# Side-chain edits in a minibinder against a hexapeptide repeat transferase

The binder covers a surface of loops and short strands, bordered by helix, on a transferase hexapeptide repeat protein from Eubacteriales. The structures here are models, and every effect on binding is a prediction drawn from them, with nothing measured.

Target sequence: MDNKEIKKLGLYDDSVFIADGVQISDPEDIKLGENVNIWYNSVLRSSGKEIVIGARTNIQDGSVVHVSNTGGTCIGHDVTVGHMALIHGCTIGNSTLIGMGAIIMNDAHIGSECIIGAGSLVTQGMVIPDGMLAVGRPAKVIRELTGEERASLPGEAASYVEAASAEQSNAREREIR

Starting binder, 65 residues in three helices: SEEDEENLKQTLKEAKVRVDYYYENASKLKVNGKMYESLQKAIKYYDQQMNGEISPEDALYKMAF

Folding the sequences together gives this model.
């Protein structure tokens, strides 16, 4: 189901941005909070389980959010999901940043205010406590984030909310950039 | 450890494959300007790591944004 069809269903707050090329399966099983923004060519696929995405969270270009055979996917508020990430049957806490190209596998639990490094693989069932930096394939927790790093994470999500507003204005003016 | 560092370098290569795909195909794919900037930064940080200017850990951290 494309973004035009989804908008006609009236399931999501008017602040939700769904870019062109996004594909959403079973939208009645997919909960999107206010100001959620889903960027070009992303896929949200529910296959009989629920996907929940909290307010102001971004799903960046080319990312895939899917459920597992045994569980749904839950992403908190103010989360940044970097370009081309794969989020698969897991739980992600609030204000966490998932680096571009990262893969988060079934039953993984990533806490709040974490950073997952670019291209990292968080393996099935892995638990990452709140406020951690994890990197690698497989991912390993390498340190706690500083207070300043943790405090900056909501701002990363907020910048994408602003970018979504600008993208709608640019599309209306038919200008690129 | 050396094994841990080598695993991080391999992680960088895997991330770079995805970055290169989108960067090289950007004219055929509709992407926003923010994504294009992120891809350019990721290439820069990857190159800095390859030149020994930053560690593999720092590159993976910076490329996450």
């Amino acid at each position: 189901m494309d973004n035009k069809e989804i908008k006609k269903l009236g399931l999501y707050d008017d602040s939700v941005f769904i870019a062109d090329g996004v594909q959403i399966s079973d939208p009645e099983d997919i909960k999107l909070g206010e100001n959620v923004n889903i960027w070009y060519n992303s896929v949200l696929r529910s296959s009989g389980k629920e996907i929940v995405i909290g307010a102001r969270t971004n799903i960046q270009d080319g990312s895939v959010v899917h459920v597992s055979n045994t569980g749904g996917t839950c992403i908190g508020h103010d989360v940044t999901v970097g370009h081309m990430a794969l989020i698969h049957g897991c739980t992600i806490g609030n204000s966490t940043l998932i680096g571009m190209g990262a893969i988060i596998m079934n039953d993984a639990h990533i806490g709040s205010e974490c950073i997952i490094g670019a291209g990292s693989l968080v393996t099935q069932g892995m638990v990452i406590p709140d406020g951690m930096l994890a990197v690698g394939r497989p991912a390993k927790v390498i340190r706690e984030l500083t207070g300043e790093e943790r405090a900056s994470l909501p701002g990363e999500a907020a910048s994408y909310v602003e970018a979504a507003s600008a993208e709608q204005s640019n599309a209306r003016e038919r200008e690129i950039r | 450890s050396e094994e841990d560092e080598e695993n991080l370098k391999q992680t960088l290569k895997e991330a770079k494959v995805r970055v290169d795909y989108y960067y090289e195909n950007a004219s055929k794919l509709k992407v926003n300007g923010k994504m294009y900037e992120s891809l350019q930064k990721a290439i820069k940080y990857y190159d800095q790591q390859m030149n020994g200017e930053i560690s593999p850990e720092d590159a993976l951290y910076k490329m996450a944004f």

Each mutant is compared with the parent, the best design up to that point. An edit is carried forward only where stated.

## D4P

Q: Binder D4, in helix 1, forms a salt bridge with target K140. What does proline do here?

A: The prediction hardly moves. P4 has no lasting contact with the target, which suggests the salt bridge is dispensable.

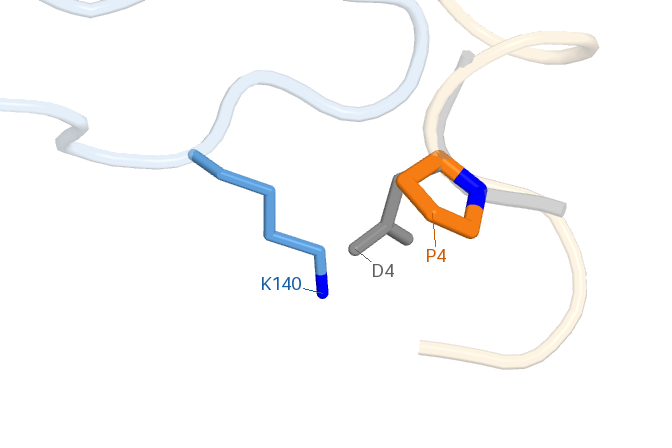
D4P beside target K140, with the old side chain gray, the new one orange and target residues blue. Dashes in these pictures mark polar contacts in a single prediction; only those that persist from model to model count as bonds in the text.

## A64E

Q: Binder A64, in helix 3, rests against target G117. How does glutamate compare?

A: It comes out behind in the prediction. E64 reaches target L97 and I115 and makes a backbone hydrogen bond with M100, but binder A42, L60 and Y61 lose contacts. A charge beside nonpolar residues probably unsettles the fit.

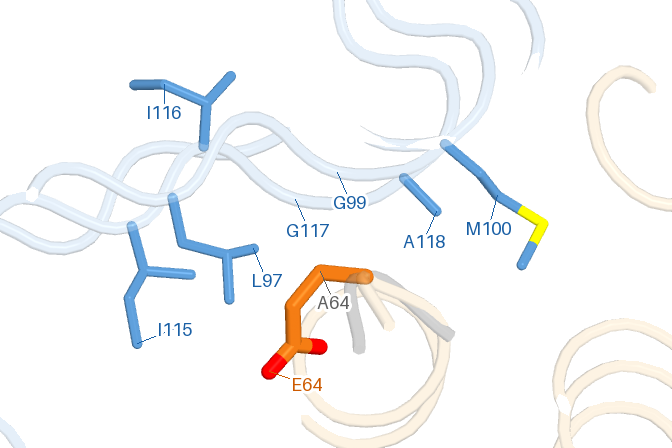
A64E with target L97, M100, I115 and G117.

## L39R

Q: Binder L39, in helix 2, only grazes target M84. What if it becomes arginine?

A: The calculation strongly disfavors it, and the binder can no longer be placed reliably. So faint a contact does not explain this; leucine may support the binder's own fold.

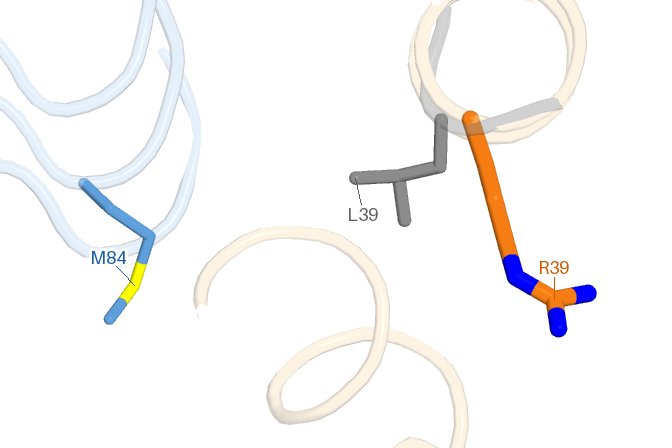
L39R near target M84.

## T11E

Q: Binder T11, in helix 1, nestles against target G119, G136 and R137 and hydrogen-bonds to the R137 backbone. How does glutamate fare?

A: It is predicted to impair binding severely. No dependable binding position emerges. Despite the nearby arginine, this backbone-lined site probably lacks room for a longer, charged side chain.

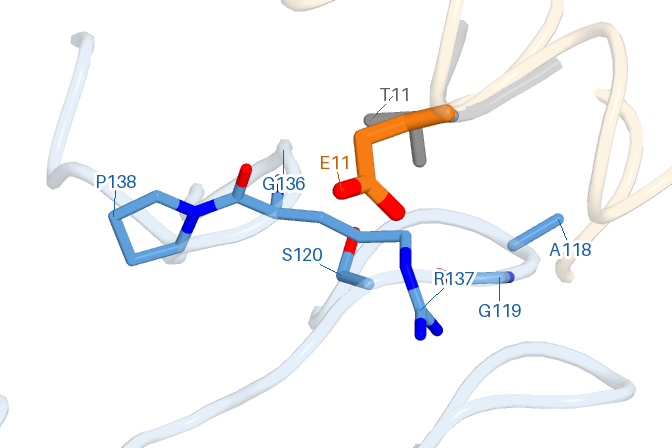
T11E laid onto the parent's pose, with target G119, G136 and R137.

## T11Y

Q: What about tyrosine in place of binder T11, against the same target glycines and R137?

A: This mutant also falls far behind in the prediction, with its placement uncertain. Both replacements are larger than threonine, pointing to size as the likely limit.

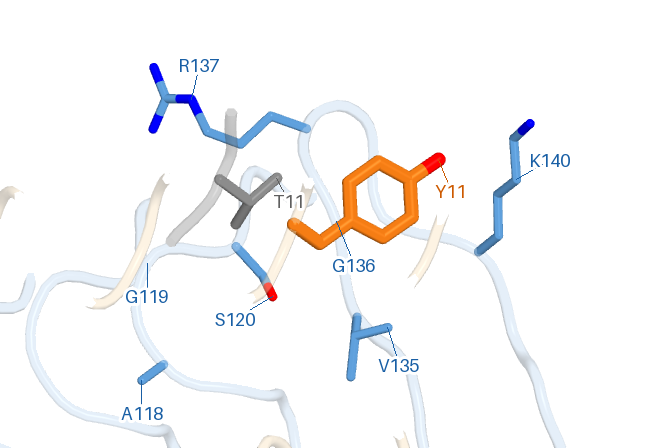
T11Y with target G119, V135, G136 and R137.

## L8Q

Q: Binder L8, in helix 1, leans on target V135. What follows from a change to glutamine?

A: The modelled interface improves greatly, and L8Q joins the parent. Q8 still touches V135, while binder L60 loses its packing against target A118. These contacts leave the gain unexplained, though a polar side chain may suit a partly exposed position.

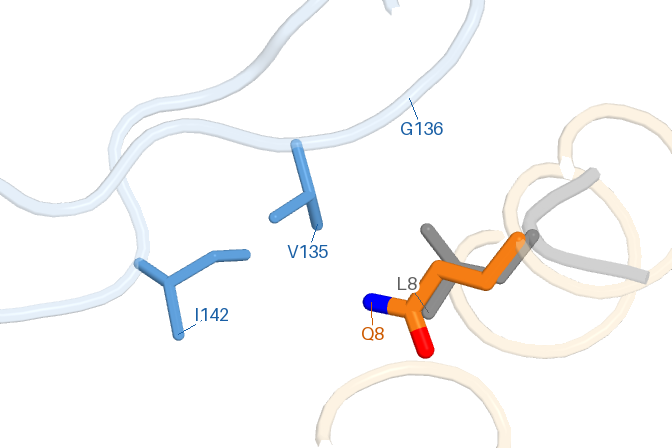
L8Q with target V135, G136 and I142.

## A42F

Q: Binder A42, in helix 2, touches target M100. What does phenylalanine change?

A: It is predicted to destabilize the complex. F42 still meets M100, and binder E14 and R18 gain polar contacts, but binder A64 parts from target G117. The bulky ring may shift how the helices sit.

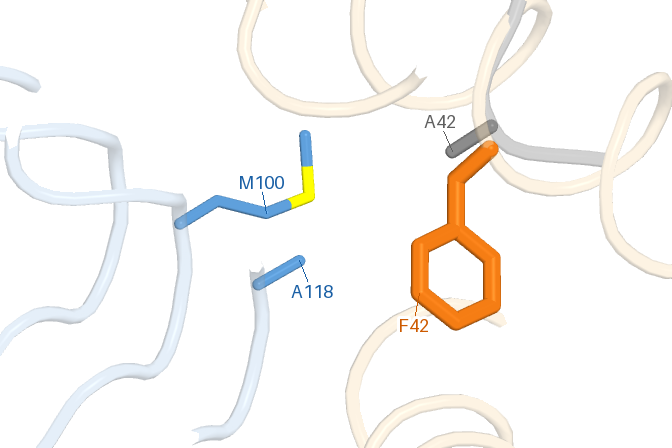
A42F with target M100 and A118.

## F65D

Q: The binder's terminal F65 lies against target L97, I115 and E156. What happens with aspartate?

A: The modelled interface deteriorates. D65 gives up the ring's contacts and puts a negative charge near E156. Lost nonpolar packing and repulsion probably both contribute.

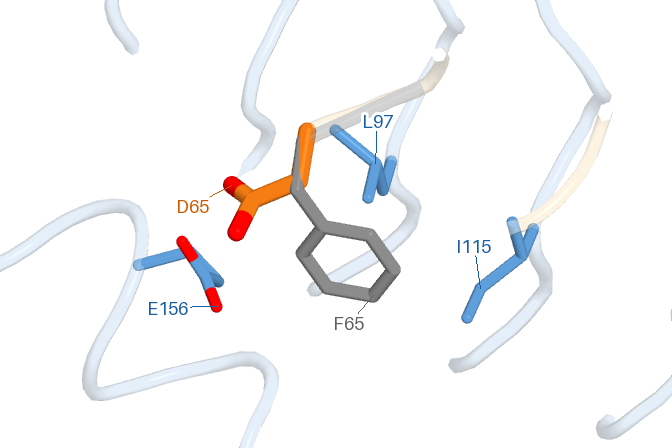
F65D with target L97, I115 and E156.

## Q8R

Q: Binder Q8 contacts target V135. How does arginine compare?

A: The two are about level in the prediction, so Q8 stays. R8 keeps the V135 contact, while binder K30 and N32 lose contacts and R18 gains one. This fits the idea that position 8 prefers a long polar side chain to leucine.

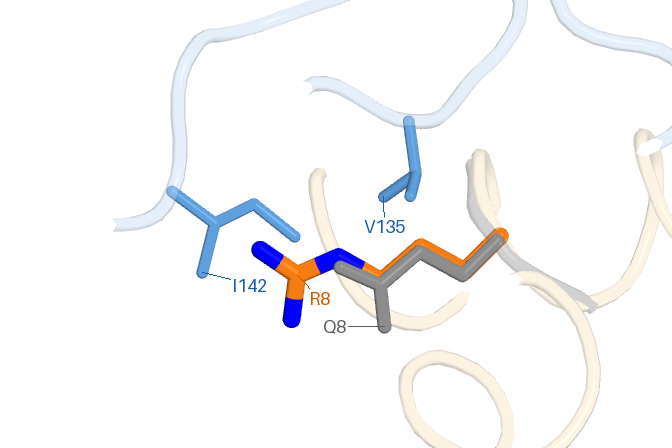
Q8R with target V135 and I142.

## L60Y

Q: Binder L60, in helix 3, sits against target V135 and shares a backbone hydrogen bond with A118. What does tyrosine do?

A: It is predicted to destabilize the complex sharply, leaving no trustworthy arrangement to inspect. The ring is probably too large for a spot where the two backbones come so close.

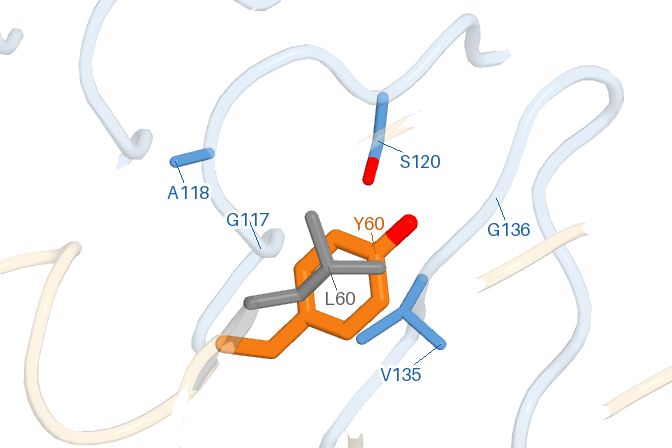
L60Y with target G117, A118 and V135.

## F65W

Q: What if tryptophan replaces binder F65 against target L97, I115 and E156?

A: Predicted binding is essentially unchanged. W65 keeps those partners and adds target S152 and L153. Either aromatic ring seems to cover this patch adequately.

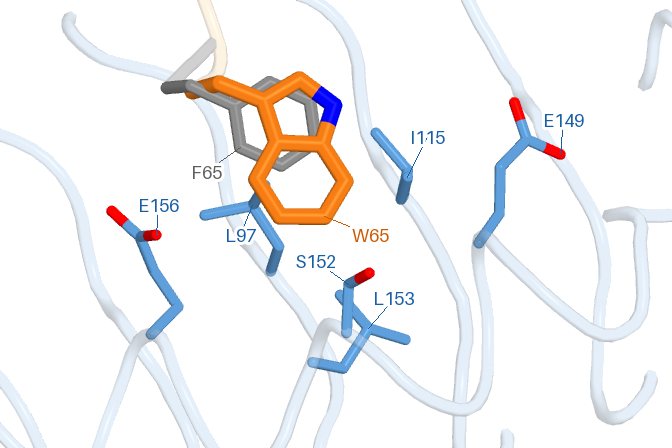
F65W with target L97, I115, S152, L153 and E156.

## A15L

Q: Binder A15, in helix 1, just brushes target A118 and G119. How does leucine fare?

A: It is favored by the calculation, and A15L is carried forward. L15 settles against both residues, plausibly filling a gap. Binder E14 gains a salt bridge to target R137, binder R18 hydrogen-bonds to the target M84 backbone, and binder M63 meets A118, although binder A42 leaves target M100.

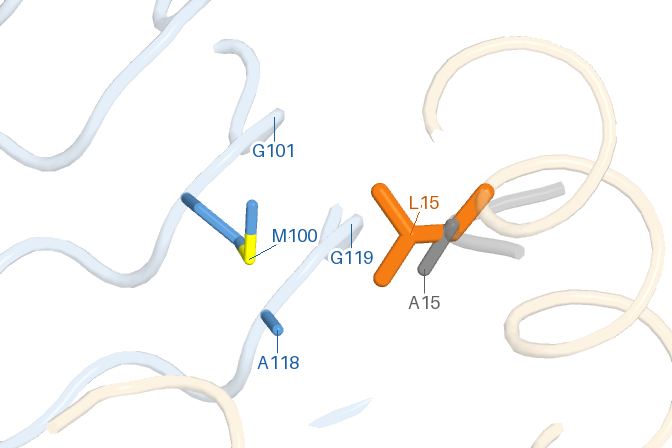
A15L with target M100, A118 and G119.

## N32S

Q: Binder N32, in a loop, touches target W39 and Y40, and its backbone hydrogen-bonds to target D61. What does serine change?

A: It is predicted to improve binding, and the parent takes on N32S. S32 keeps Y40 and bonds to D61 through its side chain. Binder K34 now meets W39, while binder K30 loses target Y40 and N41. The short hydroxyl side chain may be well placed for the D61 carboxylate.

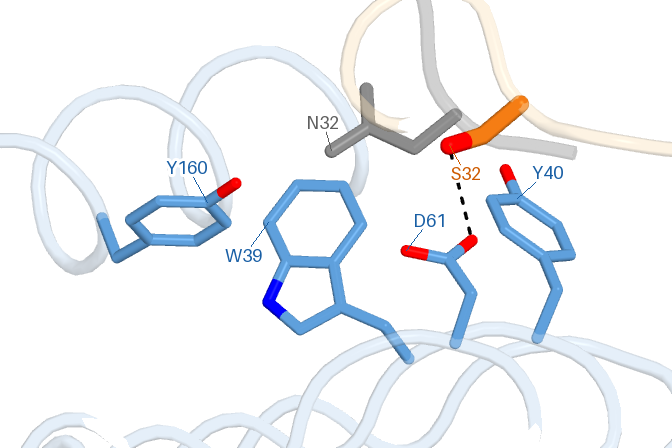
N32S with target W39, Y40 and D61.

## Y22V

Q: Binder Y22, in helix 1, rests on target M84. What happens with valine?

A: The calculation finds little difference. V22 scarcely reaches M84, so the ring's contact appears to contribute little.

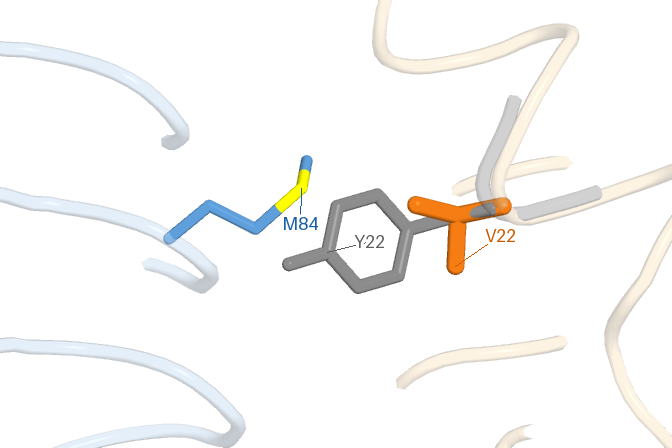
Y22V near target M84.

## E14Q

Q: Binder E14, in helix 1, forms a salt bridge with target R137. What if it becomes glutamine?

A: The modelled interface holds steady. Q14 hydrogen-bonds to R137, suggesting that a neutral polar partner can stand in for the charge.

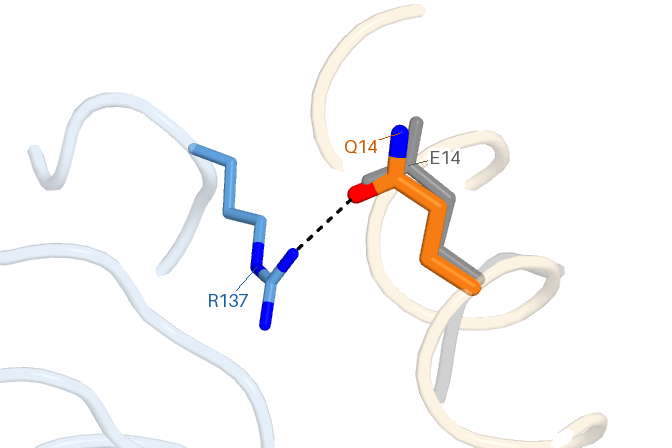
E14Q beside target R137.

## K30R

Q: Binder K30, in a loop, has no persistent target contact in this parent. How does arginine compare?

A: The mutant ties with the parent in the prediction. R30 forms a salt bridge with target D20, touches Y40 and bonds through its backbone to N41. The cost of holding a flexible side chain still may offset these contacts.

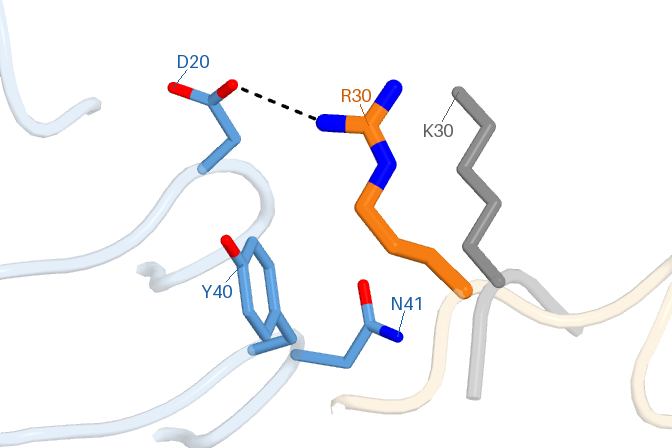
K30R with target D20, Y40 and N41.

## Y61L

Q: Binder Y61, in helix 3, contacts target I115, L133 and E149, hydrogen-bonding to E149 as well. What does leucine do?

A: Computed binding stays about the same. L61 retains only I115, which may be the contact that matters most here.

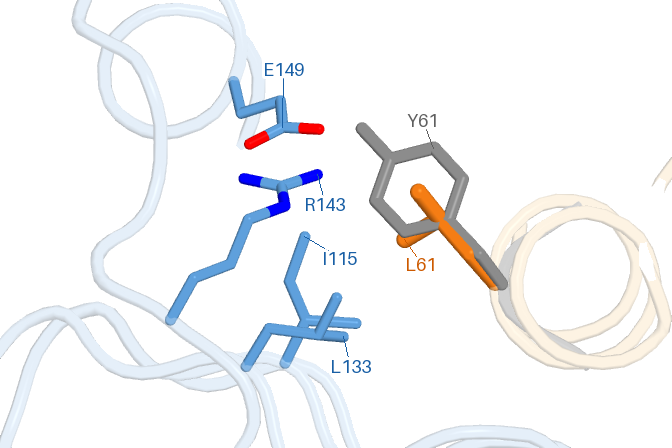
Y61L with target I115, L133 and E149.

## L8Q/A15L/N32S

The best design overall carries L8Q/A15L/N32S. It comes out far ahead of the start in the prediction, and its interface is modelled with confidence.

Final sequence: SEEDEENQKQTLKELKVRVDYYYENASKLKVSGKMYESLQKAIKYYDQQMNGEISPEDALYKMAF

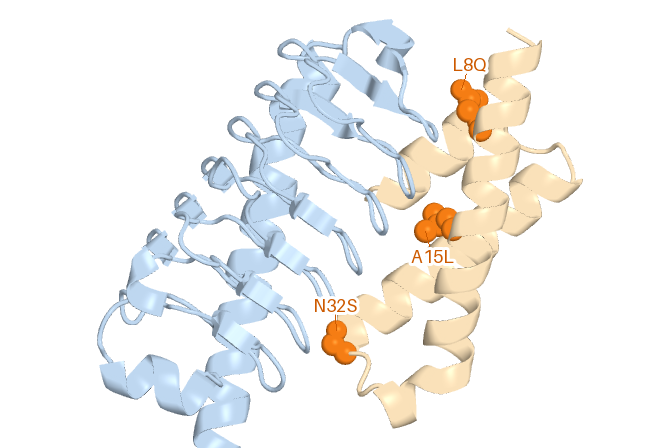
The final complex, with the target pale blue, the binder pale orange and the L8Q/A15L/N32S side chains as orange spheres.

## What this target wants from a binder

The predictions favor a close fit against the target loops at G117 to G119 and G136 to R137. Binder positions 11, 15 and 60 appear to carry this region, with a small threonine at 11 and leucines at 15 and 60. They also favor a long polar side chain at binder position 8, serine at 32 facing target D61, and an aromatic ring at 65 over target L97 and I115.

Binder positions 4, 14, 22, 30 and 61 tolerate the replacements tried, so an extra salt bridge or hydrogen bond does not by itself improve predicted binding. The calculation disfavors added bulk at binder positions 11, 42 and 60, acidic side chains at 64 and 65, and arginine in place of L39.